User: What surface of the target does this antibody Fv cover? The target is a Kazal-like domain-containing protein from Bacteroidota.

Target: MNTLYKYLLFSIIVFIGCSENDSDEVCKGPTMEMPCTKEYRPVCGCDGVTYSNDCVAKSEGIINWTEGVCSN

Starting design: VH: EVQLEESGPELVRPGTSVKISCKASGYTFTNYFIGWVKQRPGHGFEWIGDILPAIGETTNNEKFRGKAILTADTSSSTAYMQLSSLTSEDSAVYFCARVAQRSNAMDYWGQGTSVTVSS VL: DIVLTQAAFSNPVTLGASASISCRSSKSVVHPGGNNLLYWYLQKPGQSPQLLIYQASNRFSGAPDRFSGSGSGTDFTLRISRVEAEDVGVYYCAQDLSLPATFGGGTKLEIK

Here is the predicted structure of the unmutated complex.
């Protein structure tokens, strides 16, 4: 529990620190050929792009996303 | 009931462009992909691509890169396909269809739009 | 591209008899989750296509219950029990496992 709590907070801090200058470099990995459903359940990728669902985001190499359309 | 109504037949000259419409009704237009397929007499079907109206996301067959452009107008519940630089090879019947969210099947189809490119 | 092969014509069938239509895929159409991403459509004369079967074996709710699909991987069959005159048309298989999505060449059902 205390160790897990520390790792959770540490992970959040490390992620925030990395995302300033390296978010695009860390955010987008290799594309993958993955068959995805056509369900509309949008996610906002760490690259600031809205994808139709998490499977599509993952297929484009996006490693982190939040639920919902990107706010712009 | 789900309906897709395509625009009427087109007789056009080579080198021009044409824009086919596909008006949807009976469901939440923005939440379903609209797929487009080409049928030439005796040659079966070729998948062109699809578009999700809510966000404009497209998936395209590389064979139609530069030939077909897919768009959608959510205010009128209408999907469009523009074909450019028309040649006789573009003479075909073009269908729009709704893509089911879970199965990815094309479950409801428009009536087809005949495009004839005359030299 | 995944090529789907169908014979251009079925054997002619008597009304009320069963018919089978085959589709062979050049590569497996099995999704990593186990589903076969293969579909069957019917185009009746002068009409747009209509969905019959999705994911190899699931009957679309708008399709008559005499249609069934079977097969896995690369070999698929559409079966029509008790063939009716309205079943005349061209039957197409299709896949969407990999881009581009592709269709078979179609099999025309003929009634004696």
């Amino acid at each position: 529990m205390n160790t897990l709590y520390k790792y959770l907070l540490f992970s959040i801090i490390v992620f925030i620190g990395c995302s300033e200058n390296d978010s695009d470099e860390v955010c987008k990995g290799p594309t993958m050929e993955m068959p995805c459903t056509k369900e509309y359940r949008p996610v906002c990728g760490c690259d600031g792009v809205t994808y139709s669902n998490d499977c599509v985001a993952k297929s484009e190499g996006i490693i982190n996303w939040t639920e919902g359309v990107c706010s712009n | 009931e789900v309906q897709l109504e395509e625009s009427g037949p087109e007789l056009v000259r080579p080198g021009t462009s044409v824009k086919i419409s596909c008006k949807a009704s009976g469901y939440t237009f923005t939440n379903y992909f609209i797929g487009w397929v080409k049928q030439r007499p005796g040659h079966g079907f070729e998948w062109i691509g699809d578009i999700l109206p809510a966000i404009g996301e497209t998936t395209n067959n590389e064979k139609f890169r530069g030939k077909a452009i897919l768009t959608a107008d959510t205010s009128s519940s209408t999907a469009y396909m523009q074909l450019s630089s028309l040649t006789s090879e573009d003479s075909a019947v073009y269908f729009c269809a709704r893509v089911a969210q879970r199965s990815n099947a094309m479950d409801y189809w428009g009536q087809g739009t005949s495009v004839t490119v005359s030299s | 591209d995944i090529v789907l092969t169908q014979a251009a014509f079925s054997n002619p069938v008597t009304l009320g008899a069963s018919a089978s239509i085959s589709c062979r895929s050049s590569k497996s159409v099995v999704h990593p989750g186990g589903n076969n991403l293969l579909y069957w459509y019917l185009q009746k004369p002068g009409q747009s296509p209509q969905l019959l079967i999705y994911q190899a074996s699931n009957r679309f709710s708008g399709a008559p219950d005499r249609f069934s699909g079977s097969g896995s991987g690369t070999d698929f069959t559409l079966r029509i029990s008790r063939v009716e005159a309205e079943d005349v048309g061209v039957y197409y298989c299709a896949q969407d496992l990999s881009l581009p999505a592709t269709f078979g060449g179609g099999t025309k059902l003929e009634i004696k």

Model: It covers mainly a loop running from Pro35 to Tyr40, plus the neighbouring Thr50, Tyr51 and Ser52. All structures and binding effects here are computed rather than measured. H: and L: mark the binder's heavy and light chains, each numbered sequentially, and target residues have no prefix. Each trial is compared with the parent, the best design so far.

User: What does L:Asp96 to Tyr, in CDR-L3, do?

Model: It is predicted to be harmless, with no real gain, so the parent stays. Neither side chain keeps a steady hold on the target, although H:Glu57 now rests against Ser52.

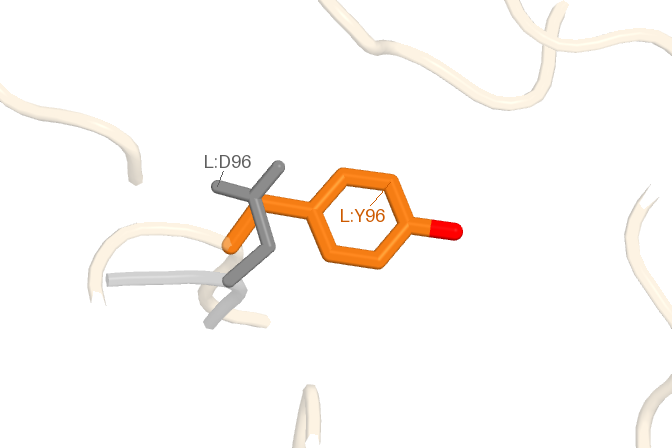
L:Asp96 to Tyr, old side chain gray and new orange, with no target residue (blue in the close-ups) near enough to draw. Only one of the repeated predictions is pictured each time, with dashes for its possible hydrogen bonds; the text goes by what most predictions agree on, which may be fewer bonds.

User: And H:Ala100 to Tyr, in CDR-H3?

Model: This variant is less likely to bind, by the model. The alanine only grazes Lys38, and with tyrosine the binder cannot be placed reliably. There may be too little room for a ring.

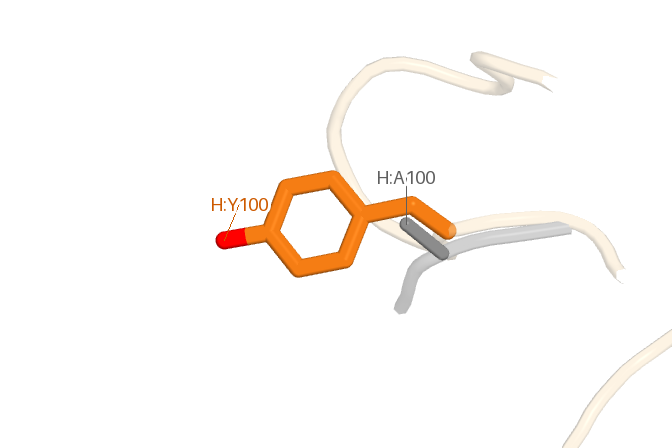
H:Ala100 to Tyr, laid onto the parent's pose, with no target residue in range.

User: How does L:Leu99 to Phe fare?

Model: Predicted affinity is essentially unchanged, and leucine stays. Both side chains merely brush Glu33, so the ring adds little contact.

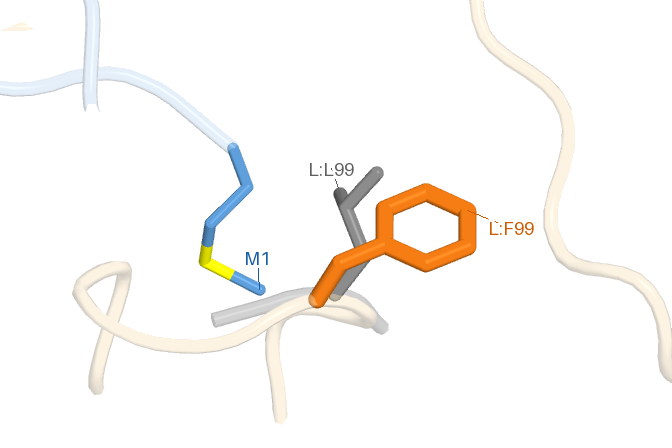
L:Leu99 to Phe near target Met1, with the old binder laid onto the new pose.

User: What about H:Asn31 to Tyr, in CDR-H1?

Model: It comes out behind in the prediction. Asparagine lies against Tyr40, and although aromatic rings can stack, the variant has no dependable binding geometry.

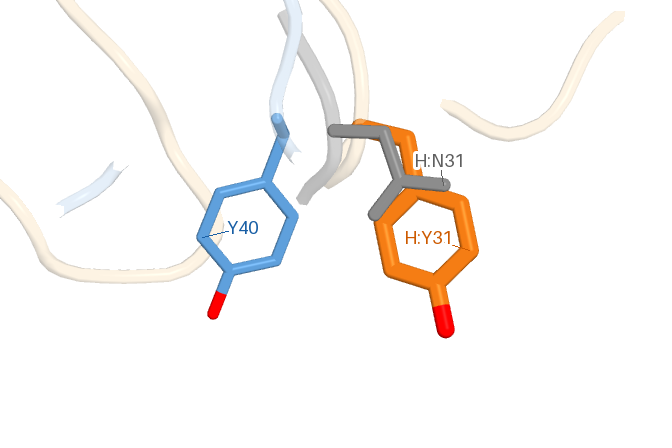
H:Asn31 to Tyr, with target Tyr40.

User: And H:Asn31 to Phe?

Model: That is predicted to be harmful too, again leaving the binder's placement uncertain. Since both rings lose, the hydroxyl is probably not the issue, and this spot beside Tyr40 may prefer something small and polar.

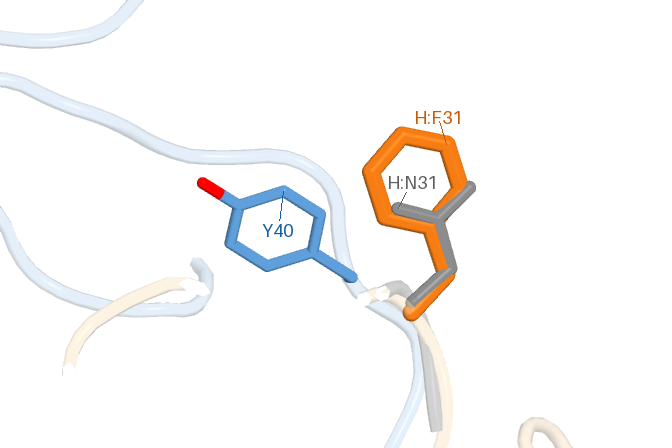
H:Asn31 to Phe, with target Tyr40.

User: What happens with H:Gln101 to His?

Model: Predicted affinity decreases. The glutamine lies along Lys38 and Glu39, hydrogen-bonding to them backbone to backbone, while the histidine variant has no trustworthy pose. Its stiffer side chain might disturb that pairing.

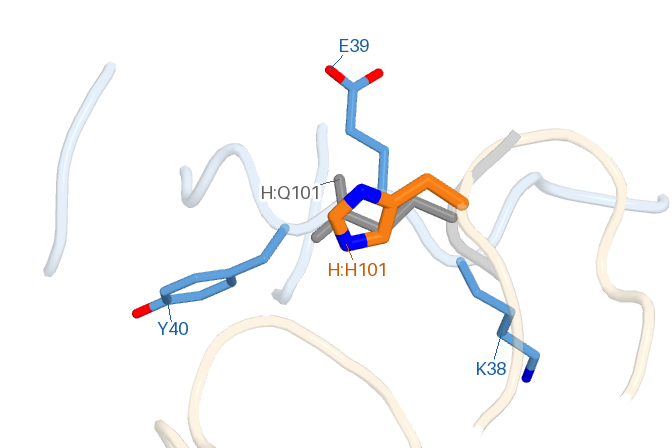
H:Gln101 to His, laid onto the parent's pose, with target Lys38, Glu39 and Tyr40.

User: Suppose H:Ala54 to Pro, H:Glu57 to Gly and H:Arg102 to Asp come together?

Model: The combination comes out behind in the prediction, with no clear docking. In the parent, H:Ala54 touches Tyr40, H:Glu57 hydrogen-bonds to Ser52's side chain and backbone, and H:Arg102 skims Thr37. Glycine cannot make those side-chain bonds and proline could reshape CDR-H2, but no single mutation can be blamed.

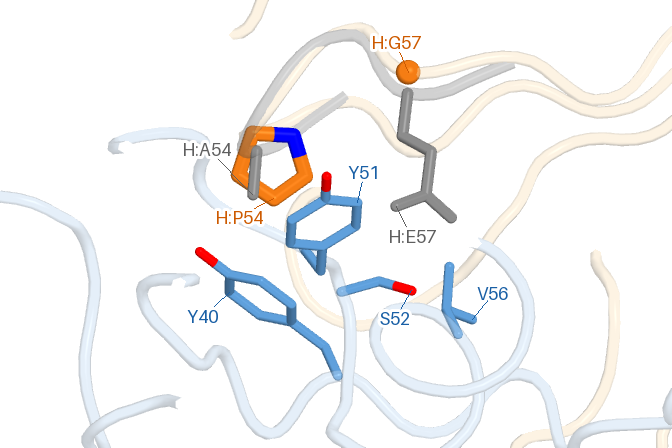
H:Glu57 to Gly and H:Ala54 to Pro, laid onto the parent's pose, with target Tyr40, Tyr51, Ser52 and Val56.

User: And H:Asp50 to Thr, in CDR-H2?

Model: It is predicted to be harmful. Aspartate forms a salt bridge with Lys38, which neutral threonine cannot, and the modelled complex becomes uncertain. The lysine appears to need that negative partner.

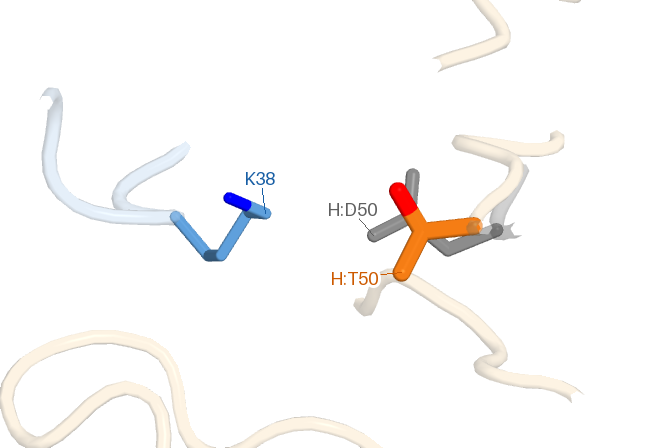
H:Asp50 to Thr, with target Lys38.

User: What about L:Asp96 to Tyr together with L:Ser98 to Phe?

Model: Predicted affinity increases greatly, and this becomes the parent. L:Tyr96 now lies against Lys38, and position 98 goes from brushing Glu33 to resting on Pro35. L:Pro32 also meets Pro35 and H:Gln101 bonds to Tyr40's backbone, while L:His31 lets go of Pro35.

Aromatic faces suit both proline rings and lysine's hydrocarbon stem. Because the tyrosine alone was neutral, the phenylalanine seems necessary, though the two may cooperate.

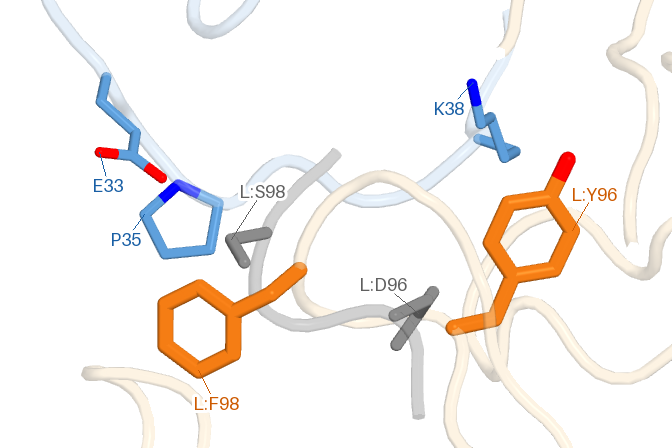
L:Ser98 to Phe and L:Asp96 to Tyr, with target Glu33, Pro35 and Lys38.

User: What does L:Pro100 to Arg do?

Model: It is predicted to be helpful and is carried forward. Neither residue touches the target steadily, but L:His31 regains its packing and backbone hydrogen bond with Pro35, and L:Phe98 reaches Met34. Replacing the proline may let CDR-L3 settle differently.

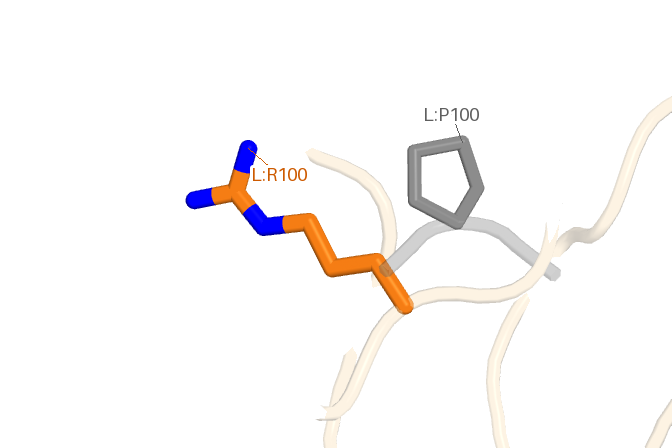
L:Pro100 to Arg, with no target residue close enough to show.

User: How about H:Phe33 to Leu, H:Leu52 to Arg and L:Leu99 to Met?

Model: The set is far less likely to bind, by the model, so the parent stays. Heavy positions 33 and 52 both lose Ser52, H:Asn31 and H:Ala54 leave Tyr40, and H:Ile55 leaves Thr50.

New contacts do form. H:Arg52 bonds to Lys38's backbone, L:Met99 trades Cys36 for Lys38 and Val56, H:Arg102 meets Glu39, and L:Lys27 makes a salt bridge with Glu33. They apparently cannot make up for the lost heavy-chain packing, though each mutation's share is unknown.

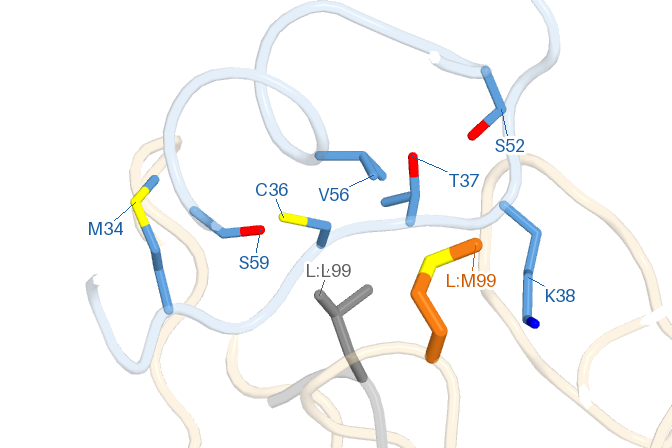
L:Leu99 to Met, with nearby target residues including Cys36, Lys38 and Val56.

User: And H:Arg102 to Ser with L:Tyr96 to Thr?

Model: The pair comes out behind in the prediction. Serine skims Thr37 just as arginine does, whereas threonine loses the tyrosine's contact with Lys38. That makes the missing ring the likelier cause, without proving it.

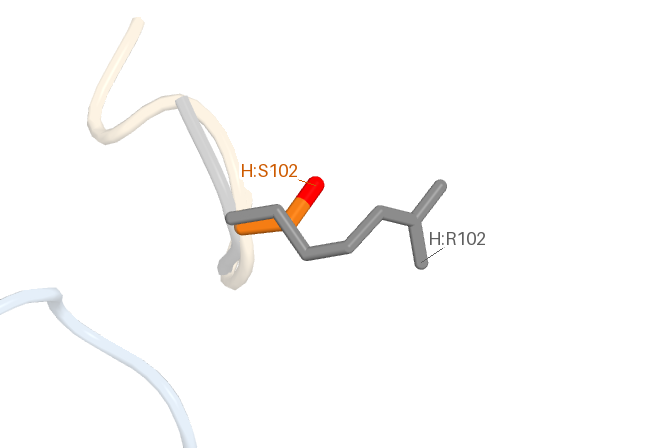
H:Arg102 to Ser, with no target residue near enough to draw.

User: What about H:Arg102 to Thr alone?

Model: It is predicted to be harmless but no improvement, and the parent stays. The contact with Thr37 remains marginal, suggesting that arginine's length and charge matter little here.

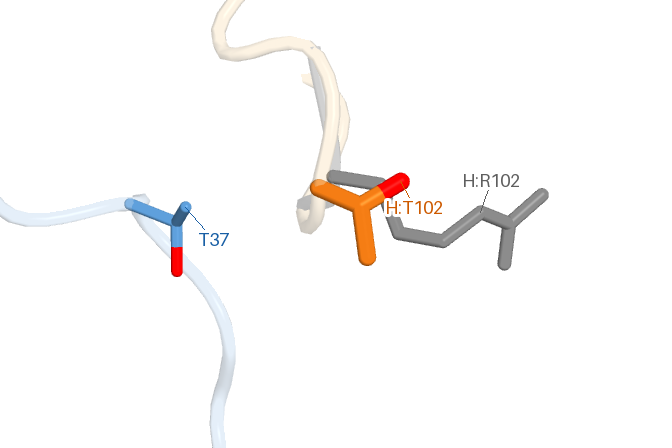
H:Arg102 to Thr, with target Thr37.

User: And L:Tyr96 to Phe?

Model: It comes out level in the prediction, so tyrosine stays. Phenylalanine also leans on Lys38, now joined by L:Leu99. In this parent, the ring seems to matter more than the hydroxyl.

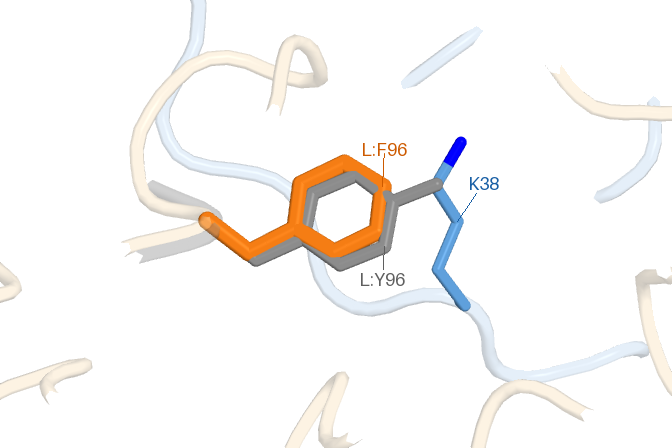
L:Tyr96 to Phe, with target Lys38.

User: What happens with H:Phe29 to Val, H:Arg102 to Thr and H:Ser103 to Asp?

Model: Predicted affinity increases, making this the new parent. Positions 29 and 103 have no steady target contact before or after, and 102 still skims Thr37. Elsewhere, H:Thr59 and L:Tyr96 gain hydrogen bonds to Lys38, so the effect may be indirect. The threonine was neutral alone, which points to the other mutations or the combination, but the contacts do not reveal which.

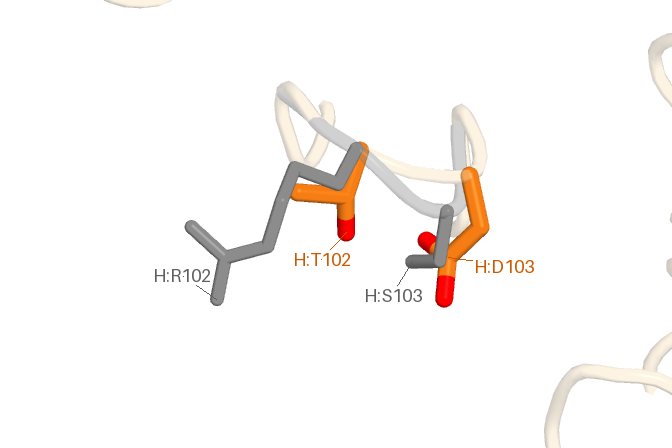
H:Arg102 to Thr and H:Ser103 to Asp, with no target residue in range.

User: And H:Leu52 to Phe?

Model: It is predicted to be very harmful. Leucine touches both Tyr40 and Ser52, while phenylalanine keeps only Tyr40. H:Asn31 and H:Ala54 also lose Tyr40, and H:Gln101 no longer nestles against Lys38. The larger side chain may push the surfaces apart, which would also fit the earlier set containing arginine here.

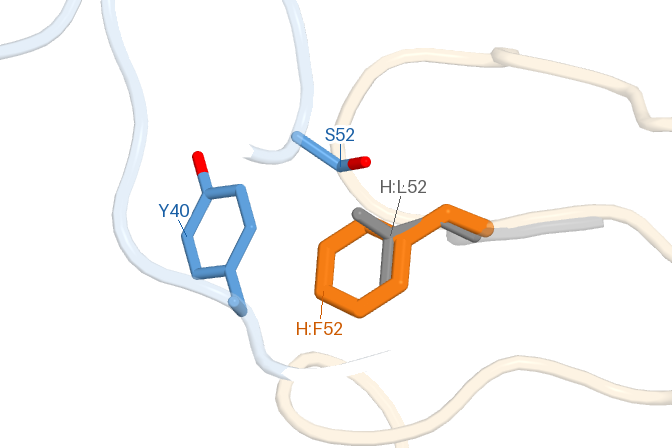
H:Leu52 to Phe, with target Tyr40 and Ser52.

User: Which design is best overall, and what does this target want?

Model: The best carries H:Phe29 to Val, H:Arg102 to Thr, H:Ser103 to Asp, L:Asp96 to Tyr, L:Ser98 to Phe and L:Pro100 to Arg. It comes out far ahead of the start in the prediction, with a confidently modelled interface.

Final design: VH: EVQLEESGPELVRPGTSVKISCKASGYTVTNYFIGWVKQRPGHGFEWIGDILPAIGETTNNEKFRGKAILTADTSSSTAYMQLSSLTSEDSAVYFCARVAQTDNAMDYWGQGTSVTVSS VL: DIVLTQAAFSNPVTLGASASISCRSSKSVVHPGGNNLLYWYLQKPGQSPQLLIYQASNRFSGAPDRFSGSGSGTDFTLRISRVEAEDVGVYYCAQYLFLRATFGGGTKLEIK

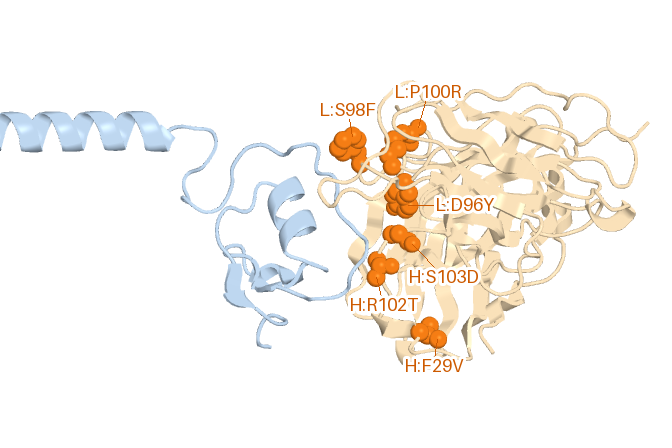
The final complex, target pale blue and binder pale orange, with side chains that differ from the start as orange spheres.

The predictions favor enclosing Lys38, with an acid at H:Asp50, a ring at L:Tyr96, nonpolar support from H:Phe33 and H:Val99, and a hydrogen bond from H:Thr59. They favor an aromatic L:Phe98 over Glu33, Met34 and Pro35, alongside L:His31, and arginine over proline at light position 100.

The best design also keeps H:Gln101 and H:Asn104 bonded to the target loop's backbone, and H:Glu57 bonded to Ser52. Around Tyr40, the predictions favor modestly sized side chains, as in H:Asn31, H:Leu52, H:Ala54 and H:Ile55. They argue against rings at heavy positions 31, 52, 100 and 101, and against removing the negative charge that faces Lys38.